# A minibinder against a psyllid Tprkb-like protein

We begin with a 63-residue minibinder that rested mainly on its first and third helices. Its target was the EKC/KEOPS complex subunit Tprkb-like protein from Psyllidae.

Target: MIDNIHQTPLENKSHIAYQVLLTNVKNTKQLRELIFANQLNCCLIKPKLIVDPWIVSVAANRALESELANTMITKSIYTETLYNLSSSKNISESLKQFSVQDDESDVLAMVITCDVTGEEMGNVIKQIEGNIVPIEKLKDIVDEKLVCKLHGINEKELKVSDLSNSVLAHMSYKEFK

Starting binder: DIEEIILEIITAPSESEARRLIEKYRDKLEKKVGPEKFEFKARLLVYAFSIRRARNRGRFRSR

Folding the sequences together gives this model.
């Protein structure tokens, strides 16, 4: 059940970012309601906008480090992660773009935690009515043209760099705007 | 220009080269964010580099 969990140690070595890709999710609306009610602690990200789970790991690390430095601009590390995934400095636009919506059935679930056992992510997964799939299936879901549009990545840039590196660069450029 | 600098840092062949590039371009990068925020943002950039490097070696791939 938890065999398809992607995990990345964060810069703060006591924390790990866990990611699970799910398809055919039937209760996205309920999940979003639970998150807004603080009854489910996770981030639900649109997989069609995620070229590579490493990108989510970088956004999550930035969110945790901002929390630890008391410099977050959103209300939680999960909304901060969504903001950090975006090249836009508009908070509302970023959250709307990257957070799954009620009618979506492909979900990239992410948890930031000190729990090295994976139990916290396991408990989140139990509440999701959907199919866990290998994280490598992101390649089949991602809309690369939309990703390029959202980040302002052009064809000339892609000739000298892969898309994942370009997205990372554009996300990081936002921090220097 | 800044976008190209950041891409160069993230895709550097080593951590020491990434850090050297950050220092090489400090004036341009610091001008954008101010000196009080520069060190924090530079540290986050080194983490992005380290994740990109680990991705290329396949260490964080799901099984």
């Amino acid at each position: 059940m938890i065999d398809n969990i992607h995990q990345t140690p964060l810069e703060n070595k006591s924390h790990i970012a866990y990611q699970v890709l799910l398809t055919n999710v039937k209760n996205t609306k309920q999940l979003r309601e639970l998150i807004f009610a603080n009854q489910l602690n996770c981030c639900l990200i649109k997989p069609k906008l995620i070229v590579d789970p490493w990108i989510v790991s970088v956004a999550a690390n930035r969110a945790l480090e901002s929390e630890l430095a008391n410099t977050m601009i959103t209300k939680s590390i999960y909304t901060e992660t969504l903001y950090n995934l975006s090249s836009s400095k508009n908070i509302s636009e970023s959250l709307k773009q990257f957070s799954v919506q009620d009618d979506e059935s492909d979900v990239l679930a992410m948890v930031i935690t000190c729990d090295v056992t994976g139990e916290e992510m396991g408990n989140v997964i139990k509440q999701i009515e959907g199919n866990i799939v290998p994280i490598e299936k992101l390649k089949d879901i991602v809309d690369e043209k939309l990703v390029c549009k959202l980040h302002g990545i052009n064809e000339k840039e892609l000739k000298v760099s892969d898309l994942s590196n370009s997205v990372l660069a554009h996300m990081s450029y936002k921090e220097f705007k | 220009d800044i976008e190209e600098i950041i891409l160069e840092i993230i895709t550097a062949p080593s951590e020491s080269e990434a850090r050297r590039l950050i220092e090489k371009y400090r004036d341009k990068l610091e001008k954008k964010v101010g000196p009080e925020k520069f060190e924090f943002k530079a540290r986050l950039l080194v983490y992005a580099f380290s994740i990109r490097r680990a991705r290329n070696r396949g260490r964080f791939r799901s099984r």

All the structures and effects here were predicted by a model, and none was tested experimentally.

Binder helix 1 lay along the target's C-terminal helix, from N165 to F176, and helix 2 helped surround that last phenylalanine. Helix 3 crossed target W54 and V58, flanked by salt bridges from binder R43 and R55. Each variant was made from, and compared with, the best binder so far, the incumbent.

## The two main binding helices

With Y47→R included, the binder was predicted to underperform the incumbent badly. The tyrosine had rested against target L10, E11 and N61 and hydrogen-bonded to the backbone of P9. Arginine formed salt bridges with target E11 and E65, but the binder shifted and helix 1 lost contacts. Complementary charge was apparently no substitute for a ring.

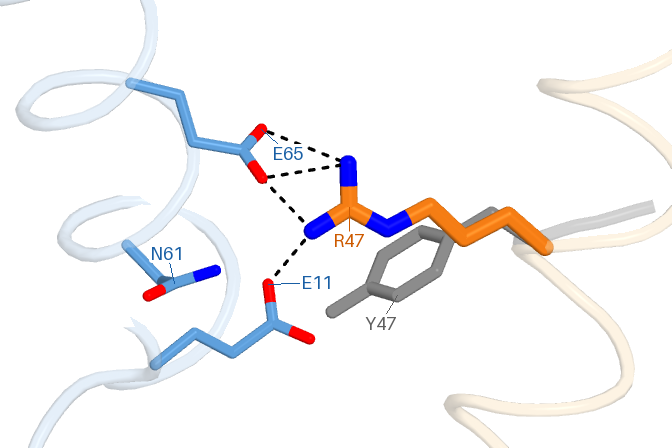
Y47→R near target E11, N61 and E65, with the old binder laid onto the new pose, the old side chain gray, the new orange and target residues blue. Throughout, dashed lines are the polar contacts of just the one model drawn; the discussion ignores those that don't recur across predictions.

Benchmarked against the incumbent, the I6→M variant ranked about equally for predicted binding. Both side chains touched target A169, S172, Y173 and F176, so one hydrophobic residue seemed to stand in for the other.

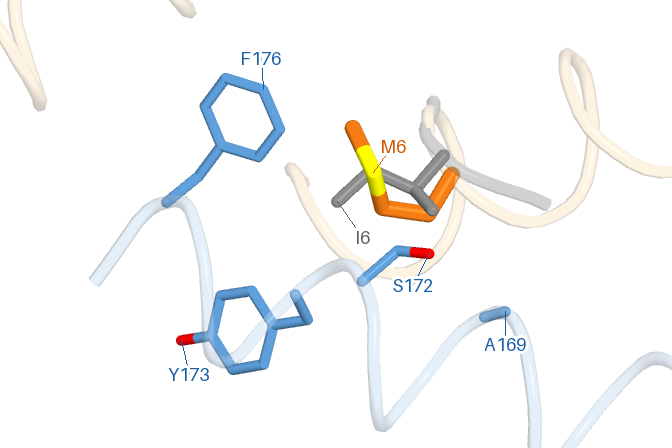
I6→M beside target A169, S172, Y173 and F176.

The modelled grip of the variant with R43→W and L44→E loosened sharply. Tryptophan gave up the salt bridges to target E11 and E65 and found no lasting partner. Glutamate lost leucine's packing against target R62 and E65, and the binder moved. Either mutation could have been responsible.

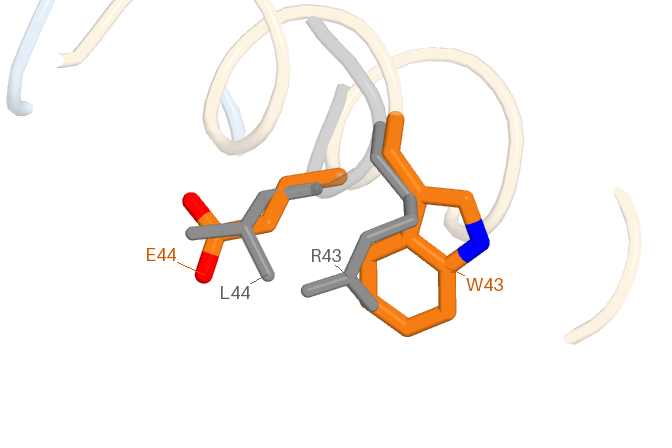
R43→W and L44→E, with the old binder laid onto the new pose and no target residue near enough to draw.

Carrying Y47→D, the binder was expected to fall far behind the incumbent. Aspartate kept none of the tyrosine's contacts, and the pose shifted again. A short acid was probably ill suited to a surface bearing target E11 and E65.

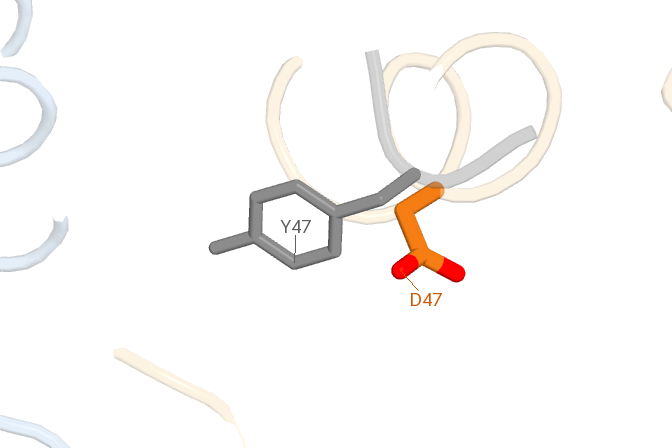
Y47→D, with the old binder laid onto the new pose and no target residue within drawing range.

Set against the incumbent, the variant with L7→R and Y47→F ranked higher for predicted binding. Leucine had touched target S161, N165 and A169; arginine kept A169 and reached E157 with a salt bridge. Phenylalanine retained the ring's packing without the hydrogen bond, suggesting that the hydroxyl was dispensable. The credit could not be divided, and both mutations were carried forward.

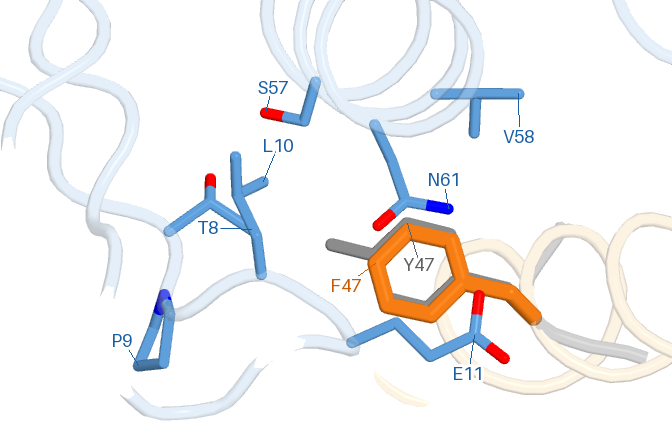
Y47→F among target P9, L10, E11 and N61.

With L44→D and R52→E, the computed grip weakened greatly. Aspartate traded leucine's packing for a salt bridge to target R62. Glutamate replaced packing against target N165 and L168 with a hydrogen bond to N165, but sat close to the negative D162. Lost hydrophobic contact and charge repulsion were both plausible costs.

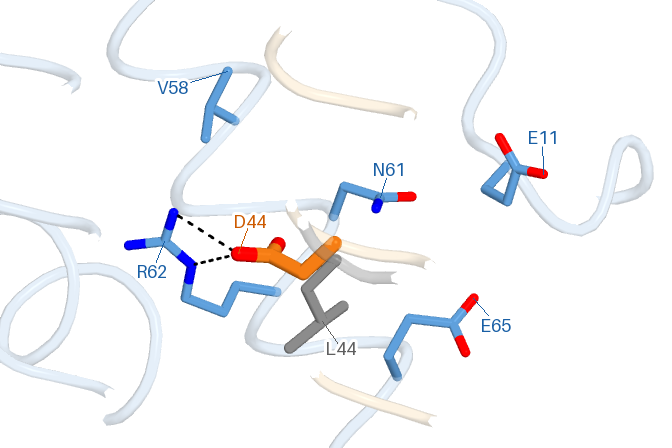
L44→D near target V58, R62 and E65.

## Around target Y173, W54 and F176

With E3→L and I51→F together, the binder was predicted to track the incumbent closely. Leucine lay against target A169, H170 and Y173, while phenylalanine added target T8 and S57 to isoleucine's contacts with W54 and V58. The broader contact brought no net gain, and the pair was set aside.

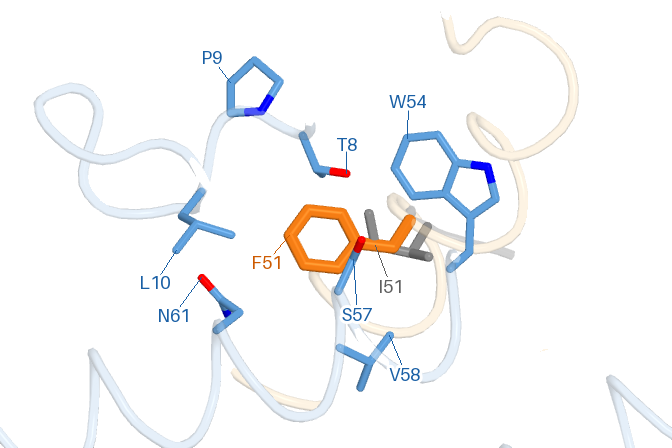
I51→F beside target T8, W54, S57 and V58.

Benchmarked against the same incumbent, E3→L alone ranked higher for predicted binding and was kept. Glutamate had touched target Y173 and hydrogen-bonded to H170, but lay near the like-charged E157. Leucine presumably relieved that repulsion while offering a nonpolar surface to target A169, H170 and Y173. By comparison, we can infer that I51→F had cancelled this benefit.

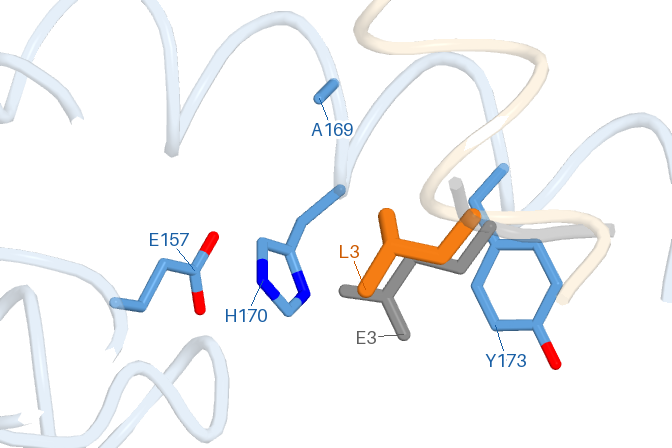
E3→L among target E157, A169, H170 and Y173.

The predicted grip of the variant with L29→A and F47→M loosened drastically. Binder L29 had touched target F176, and the ring had covered target L10, E11 and N61. The variant could not be placed reliably, so there were no new contacts to explain the loss.

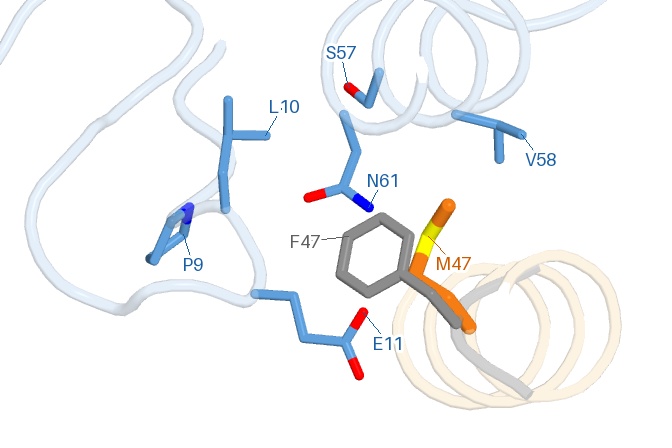
F47→M with target L10, E11 and N61.

Given L3→F and V33→T, the binder was expected to stay level with the incumbent. Phenylalanine kept leucine's partners and added target E157, while binder R7 lost its packing there and a hydrogen bond to target S166. Threonine, like valine, touched target F176. Gains and losses may have balanced, and neither mutation was kept.

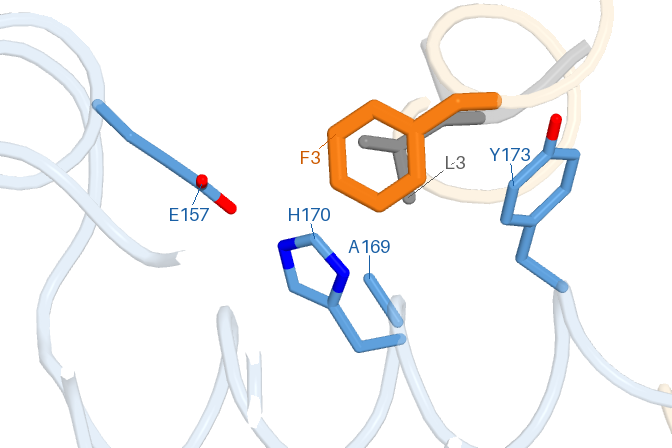
L3→F among target E157, A169, H170 and Y173.

## The binder's tail

Compared with the incumbent, the R61→T variant ranked about the same for computed binding and was not retained. Arginine had no stable partner, and threonine only grazed target I5 and Q7, so this loop position seemed to contribute little.

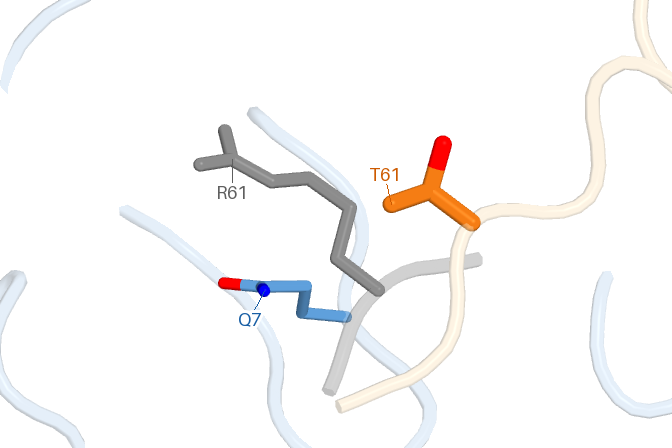
R61→T near target Q7.

## Along helix 3 and across to helix 1

With R43→K and I51→W, the modelled grip neither tightened nor loosened. Lysine kept the salt bridge to target E65 but not to E11. Tryptophan spread beyond target W54 and V58 to neighbours including T8, L10 and N61, and hydrogen-bonded to E11. Binder R7, T11 and L44 lost contacts, perhaps offsetting this, and the incumbent stayed.

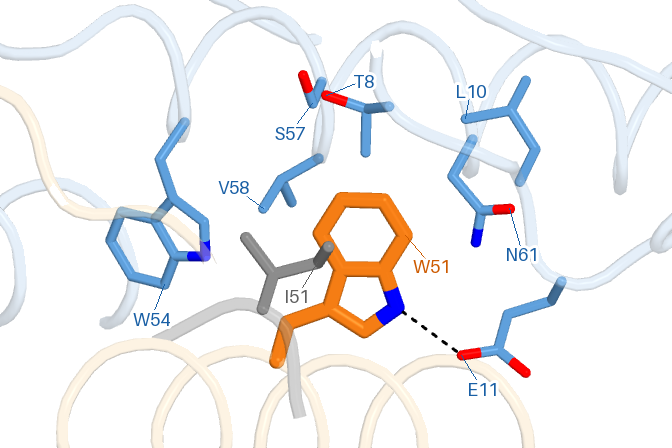
I51→W among target T8, E11, W54, V58 and N61.

As long as A48→W was included, the binder was predicted to underperform the incumbent. Alanine had touched target V58, and tryptophan also reached W54 and L168. However, binder R55 lost its salt bridge to target D162 and its hydrogen bond to S164. The bulky ring probably disturbed those polar links.

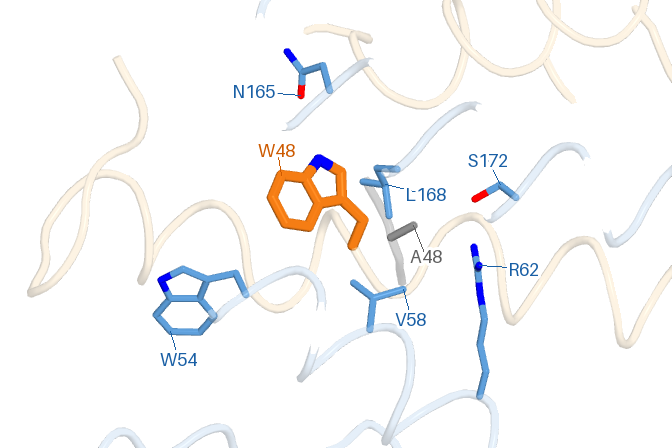
A48→W beside target W54, V58 and L168.

Against the incumbent, the F47→H variant ranked about equally for predicted binding and was not adopted. Histidine left target L10, touched E11 and E65, and hydrogen-bonded to N61. As the pose shifted, target E11 exchanged its salt bridge with binder R43 for a hydrogen bond with binder S50. Even a polar ring appeared acceptable here.

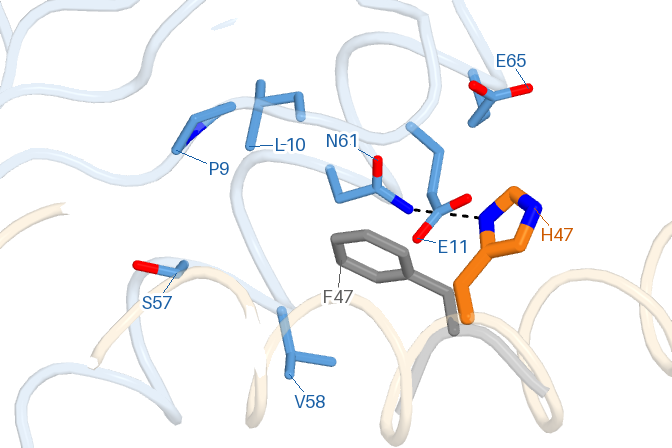
F47→H near target L10, E11, N61 and E65.

The computed grip of the variant with L3→A and K41→G slackened severely. Of leucine's partners, alanine merely brushed target Y173. Glycine lost lysine's salt bridge to target E175 and most of its contact with F176. Both truncations removed support from the target's C-terminal helix, and glycine may also have destabilized binder helix 3.

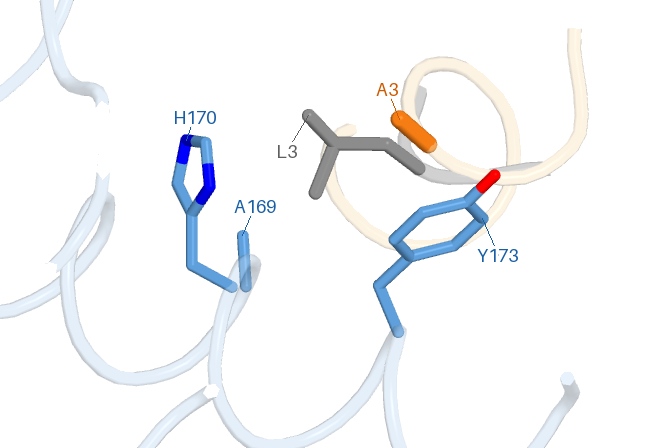
L3→A beside target A169, H170 and Y173.

With I51→M and R52→V included, the binder was predicted to outbind the incumbent, and both were carried forward. Methionine kept target W54 and V58 and added T8, while valine only skimmed target N165, where arginine had packed, and L168. Binder I10, F47 and A54 also gained contacts. A flexible chain may have fitted position 51 better than the rings had, but neither mutation was tried alone.

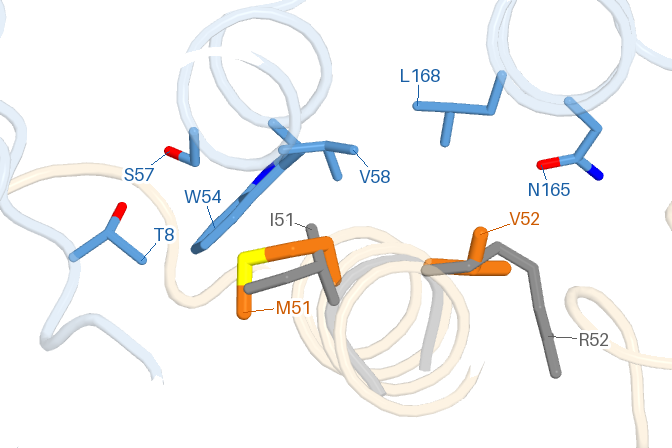
I51→M and R52→V with target T8, W54, V58, N165 and L168.

Benchmarked against that new incumbent, the variant with R43→Y and R55→T ranked far lower for predicted binding. Tyrosine still touched target E11 and E65, but offered a hydrogen bond to E65 in place of salt bridges. Threonine lost the salt bridges to target D52 and D162 and the hydrogen bonds to S164 and N165. Removing positive charge from one or both acidic patches was the likely cost.

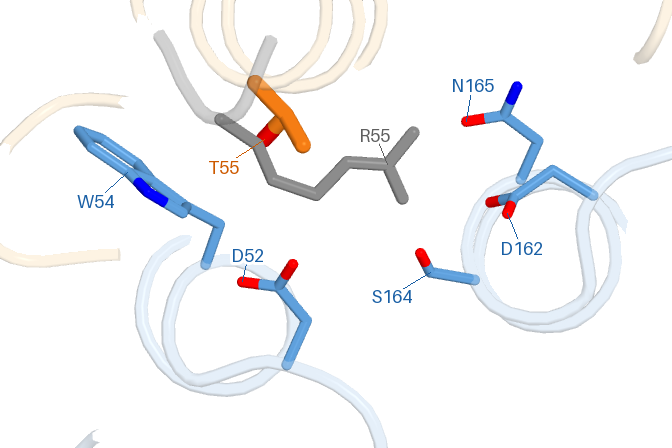
R55→T among target D52, W54, D162, S164 and N165.

## The whole interface

The best design carried E3→L, L7→R, Y47→F, I51→M and R52→V. It ranked far above the start for predicted binding, and its interface was modelled with confidence.

Final binder: DILEIIREIITAPSESEARRLIEKYRDKLEKKVGPEKFEFKARLLVFAFSMVRARNRGRFRSR

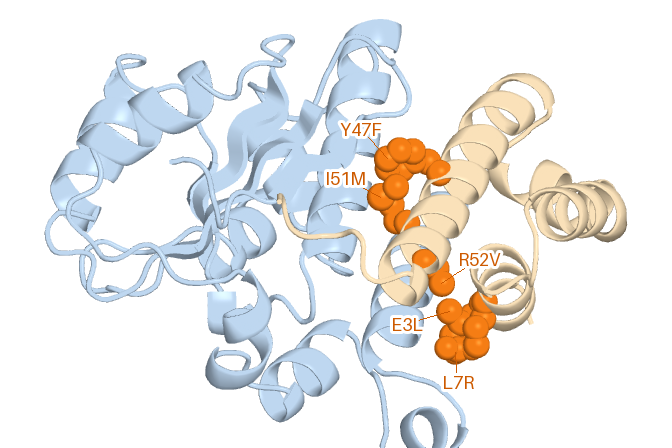
The final complex, with the target pale blue, the binder pale orange and side chains that differ from the start as orange spheres.

So what did this target want? Along its C-terminal helix, the predictions favored sizeable hydrophobic residues at binder positions 3 and 6, against target A169 and Y173. The favored design also paired binder R7 with target E157 and binder K41 with target E175, while helix 2 helped enclose target F176.

On helix 3, the predictions favored a ring at binder position 47, small alanine over tryptophan at 48, and methionine at 51 together with valine at 52. Leucine at 44 and positive charges at 43 and 55 also looked worth keeping, although that evidence came from paired mutations.

The predictions argued against an acid at binder position 3, arginine or aspartate at 47 and, less certainly, acids at 44 and 52 or truncations at 3 and 41. Extra bulk alone was not rewarded: the favored side chains covered the target's hydrophobic patches while leaving the surrounding salt bridges intact.